User: Which surface of the bacterial ribosomal silencing factor RsfS does this minibinder cover?

Target: MHCLTTEKSHLAINSKERVQSCIDACHSRNALDVVALDISGLTTIADYFIICSGTSEIQMRAVAEAVEDVFDKEKLPCRREGTGKWLLVDGGDVIIHIFHEDTRRFYELEKLWADAKVMGD

Starting binder: SSEKKEEEELLEEIADKLEKAAEKGDVKKFKKILKELEKNPKFSAFFFIFLFIRFLRRIRKYGGKVRKEYFEVMEEFLEDMKEKKEKEEKQ

Folding the sequences together gives this model.
Amino acid sequence: MHCLTTEKSHLAINSKERVQSCIDACHSRNALDVVALDISGLTTIADYFIICSGTSEIQMRAVAEAVEDVFDKEKLPCRREGTGKWLLVDGGDVIIHIFHEDTRRFYELEKLWADAKVMGD
Amino acid sequence: SSEKKEEEELLEEIADKLEKAAEKGDVKKFKKILKELEKNPKFSAFFFIFLFIRFLRRIRKYGGKVRKEYFEVMEEFLEDMKEKKEKEEKQ
Repeated sequence: MHCLTTEKSHLAINSKERVQSCIDACHSRNALDVVALDISGLTTIADYFIICSGTSEIQMRAVAEAVEDVFDKEKLPCRREGTGKWLLVDGGDVIIHIFHEDTRRFYELEKLWADAKVMGD
Repeated sequence: SSEKKEEEELLEEIADKLEKAAEKGDVKKFKKILKELEKNPKFSAFFFIFLFIRFLRRIRKYGGKVRKEYFEVMEEFLEDMKEKKEKEEKQ
């Protein structure tokens, strides 16, 4: 490895591609209503939120596992938080929210978060 | 921008207060801080979620039981916010 190309540099530029990989992971476990939001203009905590739903806690955990596998394969840290009706996978610049569909009925979160959508023209 | 900077400073200030309450195990004070937050003119679902993430990151150093306890408190608060909004839509 030459000093002109670093492992860190490679990892840092792929957050948007990582968003797509996380979306694909969610779909691979049949997650519902997967939405990605660019929040980089609203806050410094992260660049992207991904929001999706599951129909059972077992499925929600499966979705979380698939998302975590994306980070593991890229050798990036992430942390799962929550239980029951809301799981969160914090990958730093990309954060994935997995709601039970009953909680997801507060689809108002997507409506509220739509103000932060990439359309934030 | 200055508005984003002001919001970020407020989020950090509140996250500090929440962390201090959690460090002392003062669940009542923690809930009071959240309740007072609803009166803030900058309060929104976005604001709450951004605050929540900041708080979770600050308490990573605690055991899983503590983190779960406060996750549940924050989750309940979010549910209450959503229920209020649902009532408004059904009028």

Advisor: Mainly through its third and fourth helices, it covers a strand face bearing target F49, W86 and I95, the loop around T44, and a helical stretch around L112. All structures and binding changes here are computed, not measured. The starting binder is the baseline until a variant outperforms it.

User: Is the variant with E to Q at position 8, I to Y at 53 and R to K at 54 predicted to bind more strongly?

Advisor: No, it appears far weaker, with no reliable placement. In the baseline, binder I53 nestles against target I45, F49 and I95, while binder E8 and R54 hydrogen-bond to target T44. Tyrosine may fit that hydrophobic patch poorly.

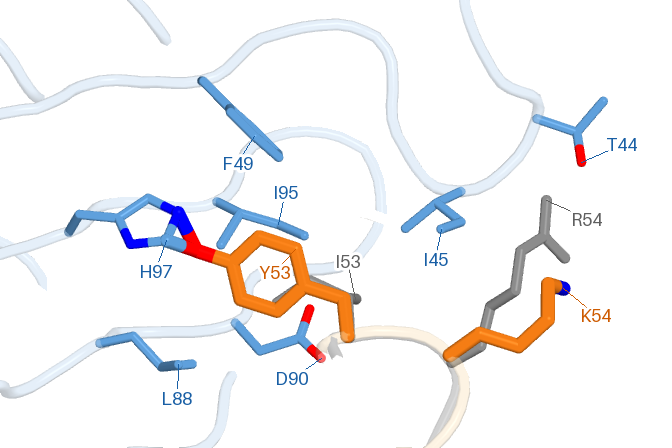
Positions 53 (I to Y) and 54 (R to K) near target I45, F49 and I95, with old side chains gray, new ones orange and the target blue. Dashes in these pictures mark polar contacts in a single prediction; only those that persist from model to model count as bonds in the text.

User: State how F to L at position 46, E to K at 75, K to G at 82 and K to I at 85 alter the interaction.

Advisor: The predicted interaction is diminished. Leucine keeps target W113 but loses L112, and lysine 75 still meets target W86. Positions 82 and 85 let go of target F106, L109 and E108, plausibly loosening helix 4.

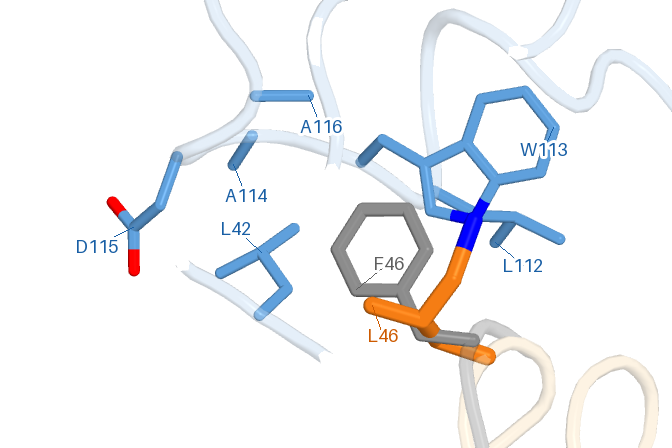
F to L at position 46, near target L112 and W113.

User: Which direction does affinity move with K to E at position 4, E to A at 8, E to R at 86 and E to V at 89?

Advisor: Sharply downward, in the prediction. Alanine cannot make binder E8's hydrogen bonds to target T43 and T44, which may matter in this baseline. The other positions have little contact, though valine removes a like-charge pairing with target E108.

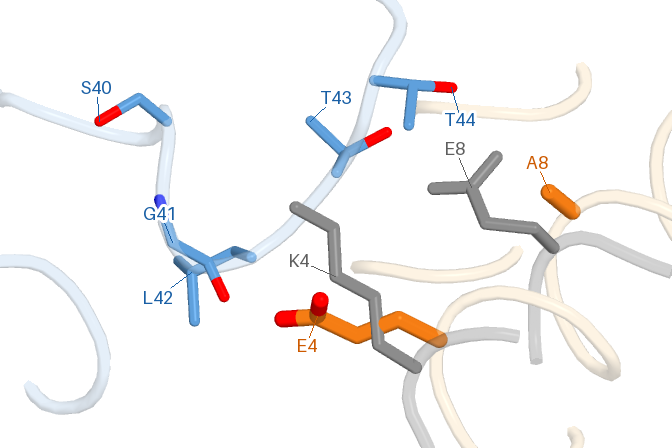
K to E at position 4 and E to A at 8, near target T43 and T44.

User: Is binding predicted to strengthen with E to H at position 8, I to V at 53 and R to S at 54?

Advisor: No, it appears weaker. Histidine keeps a hydrogen bond to target T44, but serine loses arginine's, and the shorter valine no longer reaches target F49.

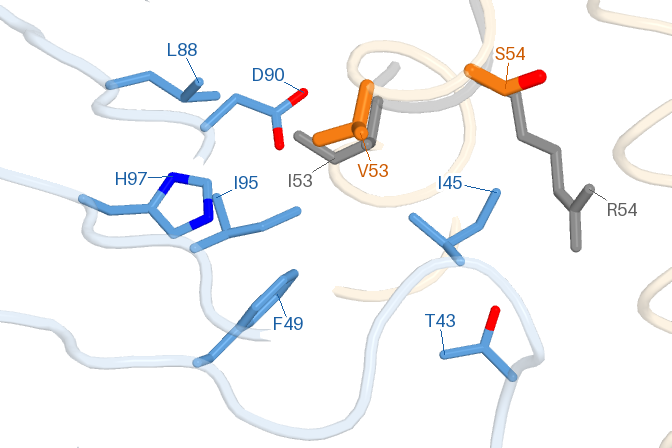
I to V at position 53 and R to S at 54, near target I45 and F49.

User: How do F to L at position 46, R to F at 60, L to M at 78 and E to G at 83 alter the interaction?

Advisor: It is predicted to be greatly diminished. Baseline contacts with target L112, W113, R79 and W86 are at stake, and glycine could destabilize helix 4, but the complex is too uncertain to assign a cause.

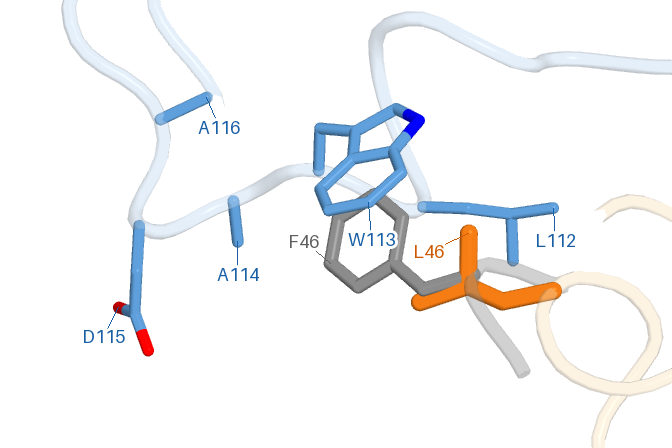
F to L at position 46, beside target L112 and W113.

User: Where does affinity go with I to W at position 53, L to A at 56 and R to N at 60?

Advisor: Downward, as modelled. Tryptophan adds target A46 and L88 and a hydrogen bond to D90, and asparagine removes a positive charge beside target R79. However, binder E8 loses target T44, so the bulky ring may gain contacts at a cost elsewhere.

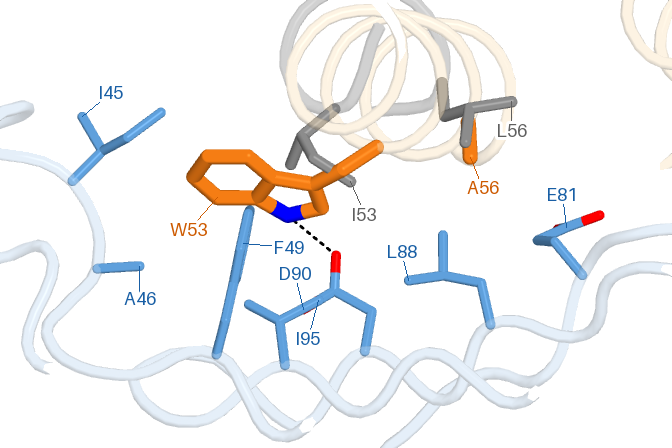
I to W at position 53 and L to A at 56, near target I45, L88 and D90.

User: Is stronger binding expected from I to H at position 53, F to L at 71 and E to V at 86?

Advisor: No, it looks much weaker, and no dependable complex emerges. Histidine brings polarity to a hydrophobic site, and leucine replaces the ring lying against target E81, G82 and W86. Either could contribute.

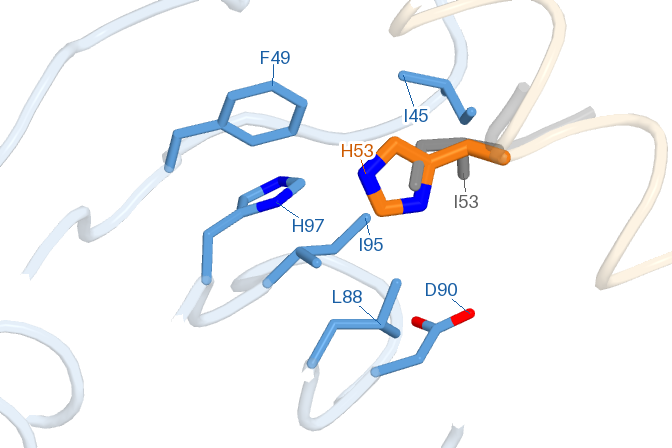
I to H at position 53, near target I45, F49 and I95.

User: State the effect of E to D at position 8, F to I at 52 and I to F at 53.

Advisor: The computed interaction is greatly diminished. Aspartate preserves the threonine hydrogen bonds, and isoleucine 52 still touches target W86. Phenylalanine trades target F49 for L88 and D90, again suggesting that a ring sits awkwardly at 53.

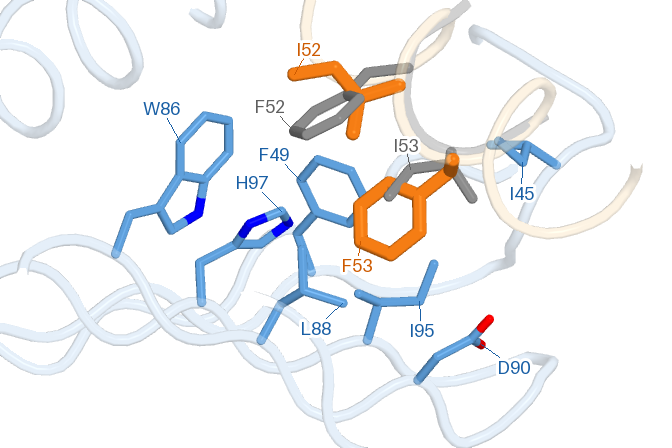
F to I at position 52 and I to F at 53, near target F49, W86 and L88.

User: Which way does affinity move with F to W at position 46, F to V at 50 and F to Q at 71?

Advisor: Downward, by prediction. Tryptophan picks up target L42 and T43, but valine loses both, along with target F49, and glutamine only grazes target E81 and G82. One larger ring apparently cannot offset two lost ones.

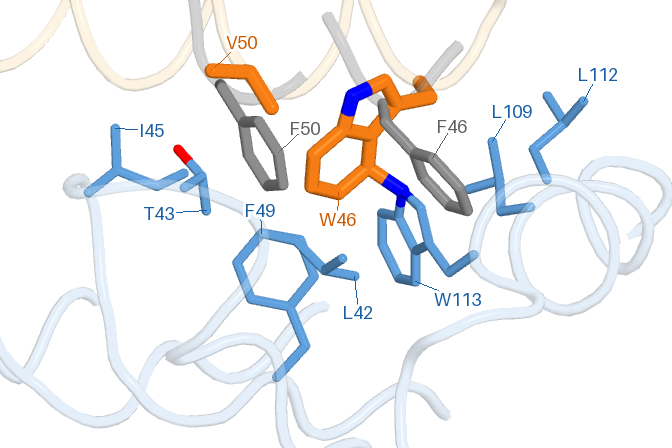
F to W at position 46 and F to V at 50, near target L42, I45 and W113.

User: Is the variant with E to N at position 7, F to R at 46, E to S at 79 and E to K at 86 predicted to bind more strongly?

Advisor: Yes, it appears stronger, and all four mutations enter the baseline. Arginine still lies against target W113, while adding a hydrogen bond to L112's backbone and a salt bridge to D115. Its long stem and charged tip seem suited to this mixed surface. Serine settles against target F106, and binder K82 pairs with target E108. Positions 7 and 86 make no lasting contact, and no mutation is isolated.

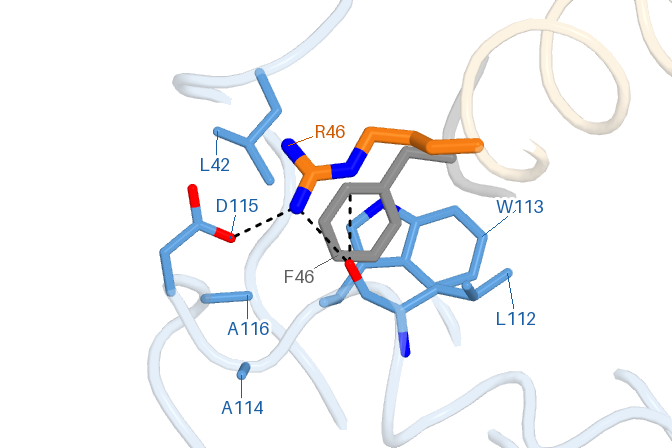
F to R at position 46, near target L112, W113 and D115.

User: How do F to H at position 50, R to K at 57, E to I at 75 and E to F at 83 change the interaction?

Advisor: It is predicted to be severely diminished, with no trustworthy arrangement. Histidine puts polarity against target I45, F49 and W113. Lysine may not reproduce binder R57's bonds to target D90 and the I45 and G92 backbones, and isoleucine lacks glutamate's ability to bond to target T83.

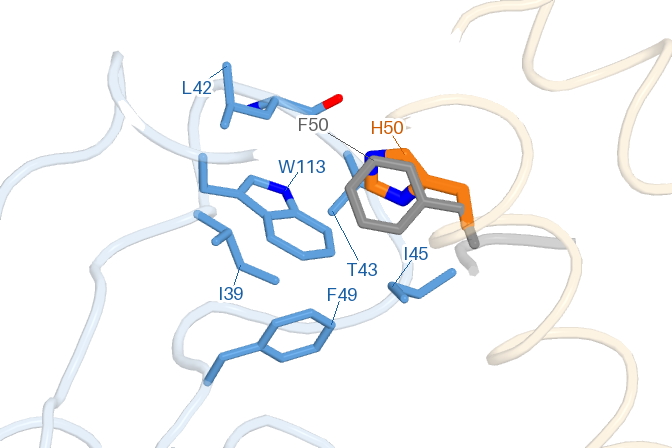
F to H at position 50, overlaid on the earlier pose, near target I45, F49 and W113.

User: Which direction does affinity take with E to K at position 8, R to G at 60 and E to Q at 75?

Advisor: Upward, in the model, so all three join the baseline. Glutamine gives up target T83 but adds a hydrogen bond to target Y107, as do binder S79 and K82. Glycine removes a likely repulsion from target R79, along with a salt bridge to D90. Lysine merely brushes target T44, so glutamate at 8 is dispensable in this combination.

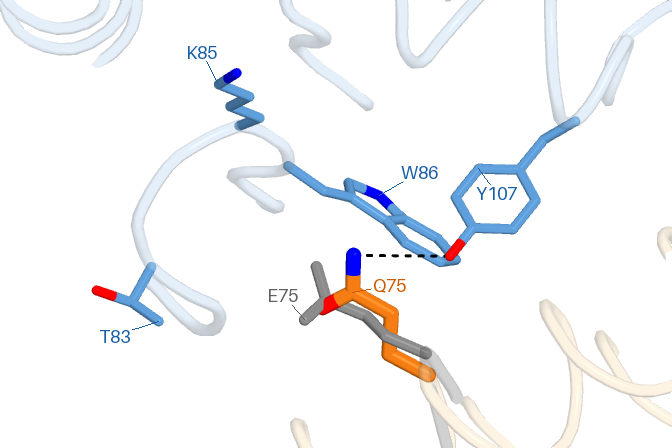
E to Q at position 75, near target W86 and Y107.

User: Is binding predicted to improve with E to A at position 19, E to K at 38 and R to L at 54?

Advisor: No, it appears far weaker. Leucine keeps target I45 but cannot hydrogen-bond to T44. That loss is the likeliest cause, although 19 and 38, away from the interface, could affect the fold.

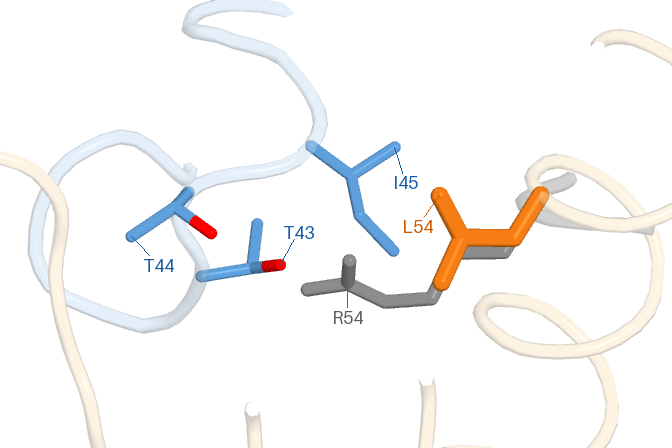
R to L at position 54, near target T44 and I45.

User: State how A to F at position 45, I to M at 49 and K to I at 82 affect the interaction.

Advisor: It is greatly diminished in the prediction. Phenylalanine adds target F99, but methionine exchanges target F49 and L109 for W86 and H97. Isoleucine forfeits lysine's bonds to target E108 and the Y107 backbone.

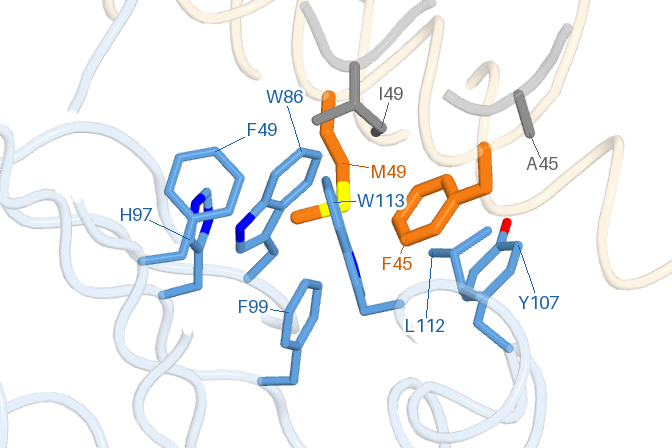
A to F at position 45 and I to M at 49, near target F49, F99 and W113.

User: Where does affinity move with E to R at position 6, I to T at 49, F to Y at 50 and F to D at 71?

Advisor: Steeply downward, as computed, with no credible docking. In this baseline, binder E6 hydrogen-bonds to target T43 and T44. Reversing its charge while making three hydrophobic contact residues more polar probably disturbs several anchors.

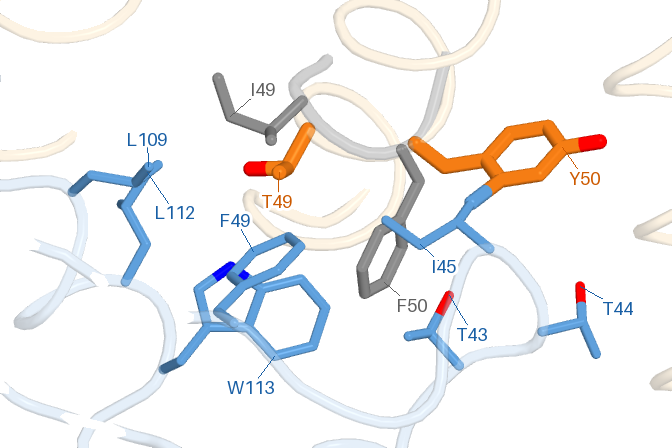
I to T at position 49 and F to Y at 50, near target I45, F49 and W113.

User: Is stronger binding predicted for L to H at position 56, F to S at 71 and L to M at 78?

Advisor: No, it looks much weaker. Histidine and serine gain hydrogen bonds to target D90 and E81, respectively, but both 71 and 78 leave target W86. The binder shifts, and its R46 loses target W113. The polar gains seem a poor trade for that packing.

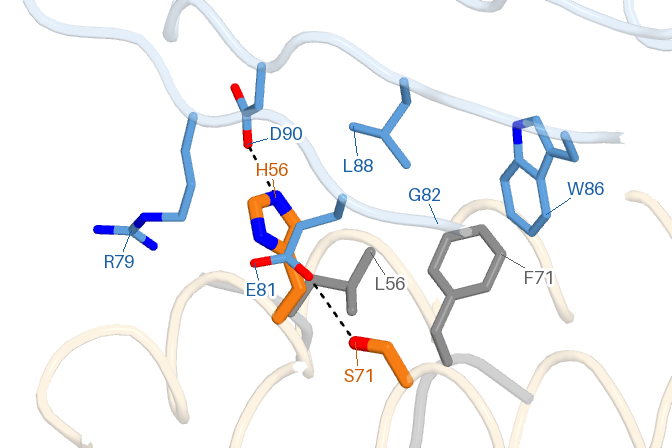
L to H at position 56 and F to S at 71, near target E81, W86 and D90.

User: How do R to V at position 46, I to W at 53, R to L at 54 and F to R at 71 alter the interaction?

Advisor: The predicted interaction is greatly diminished, and the placement is unresolved. The arginines bonding to target D115 and T44 are gone, and two hydrophobic contacts change too, so the causes cannot be separated.

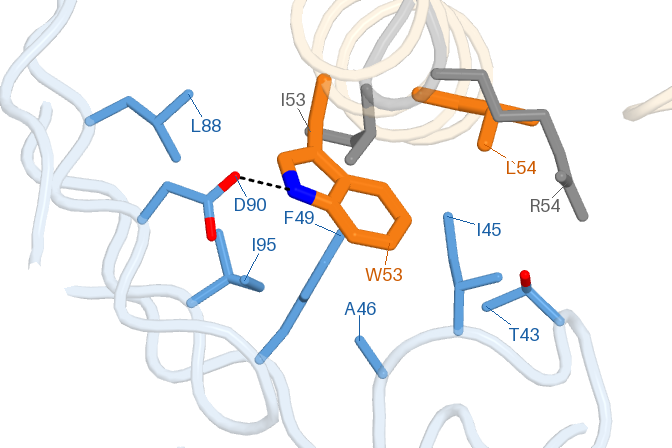
I to W at position 53 and R to L at 54, near target I45 and I95.

User: Which way does affinity go with K to E at position 4, I to P at 49, F to P at 50 and S to E at 79?

Advisor: Far downward, in the model. Adjacent prolines probably distort helix 3: the binder moves, and those positions leave target F49 and I45. Glutamate 79 also loses serine's contacts with target F106 and Y107.

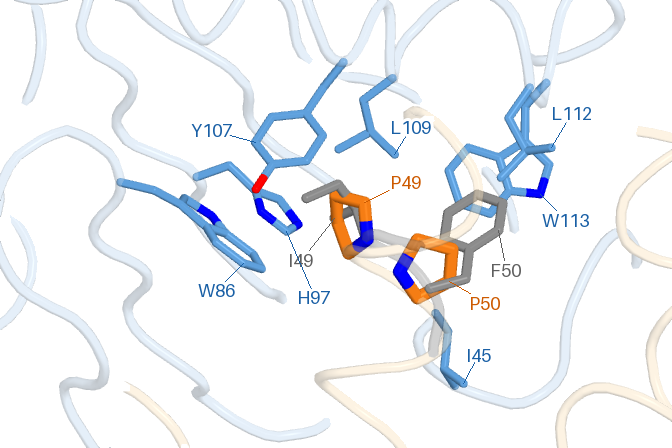
I to P at position 49 and F to P at 50, with the old binder overlaid on the new pose, near target L109 and W113.

User: Is binding expected to strengthen with E to K at position 6, R to K at 67 and K to F at 82?

Advisor: No, it appears far weaker. Lysine 6 leaves target L42, T43 and T44, though lysine 67 keeps the salt bridge to target E81. Phenylalanine adds target L112 but loses the bonds to E108 and Y107, and binder Q75 and S79 each lose a hydrogen bond to that tyrosine.

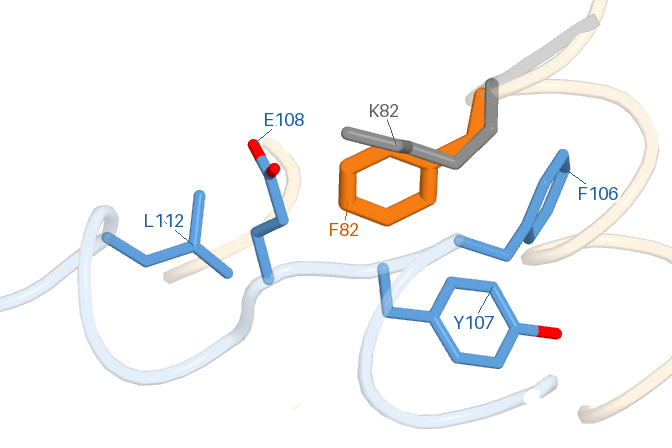
K to F at position 82, near target Y107, E108 and L112.

User: Which design comes out best, and what does this target want?

Advisor: The best, predicted to bind far better than the start, carries N7, K8, R46, G60, Q75, S79 and K86: SSEKKENKELLEEIADKLEKAAEKGDVKKFKKILKELEKNPKFSARFFIFLFIRFLRRIGKYGGKVRKEYFEVMQEFLSDMKEKKKKEEKQ

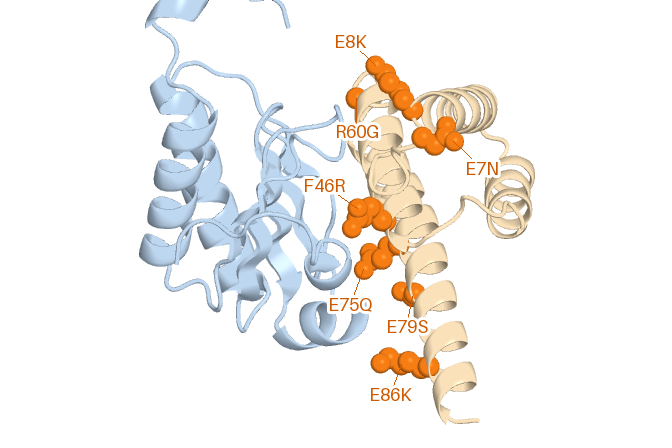
The final complex, with the target pale blue, the binder pale orange and changed side chains as orange spheres.

Mutations come in groups, so single-position preferences are inferences. The predictions favor a hydrophobic center: binder I49, F50 and I53 over target I45, F49, I95 and W113, with binder F52, F71 and L78 against target W86.

Around it, they favor polar side chains with matching partners: binder R46 for target D115, R57 for D90, E6 and R54 for T44, and Q75, S79 and K82 for Y107, with that lysine also pairing with target E108. They disfavor rings at binder position 53, polar replacements at 49, 50 and 71, prolines in helix 3, and hydrophobic replacements for R54 or K82.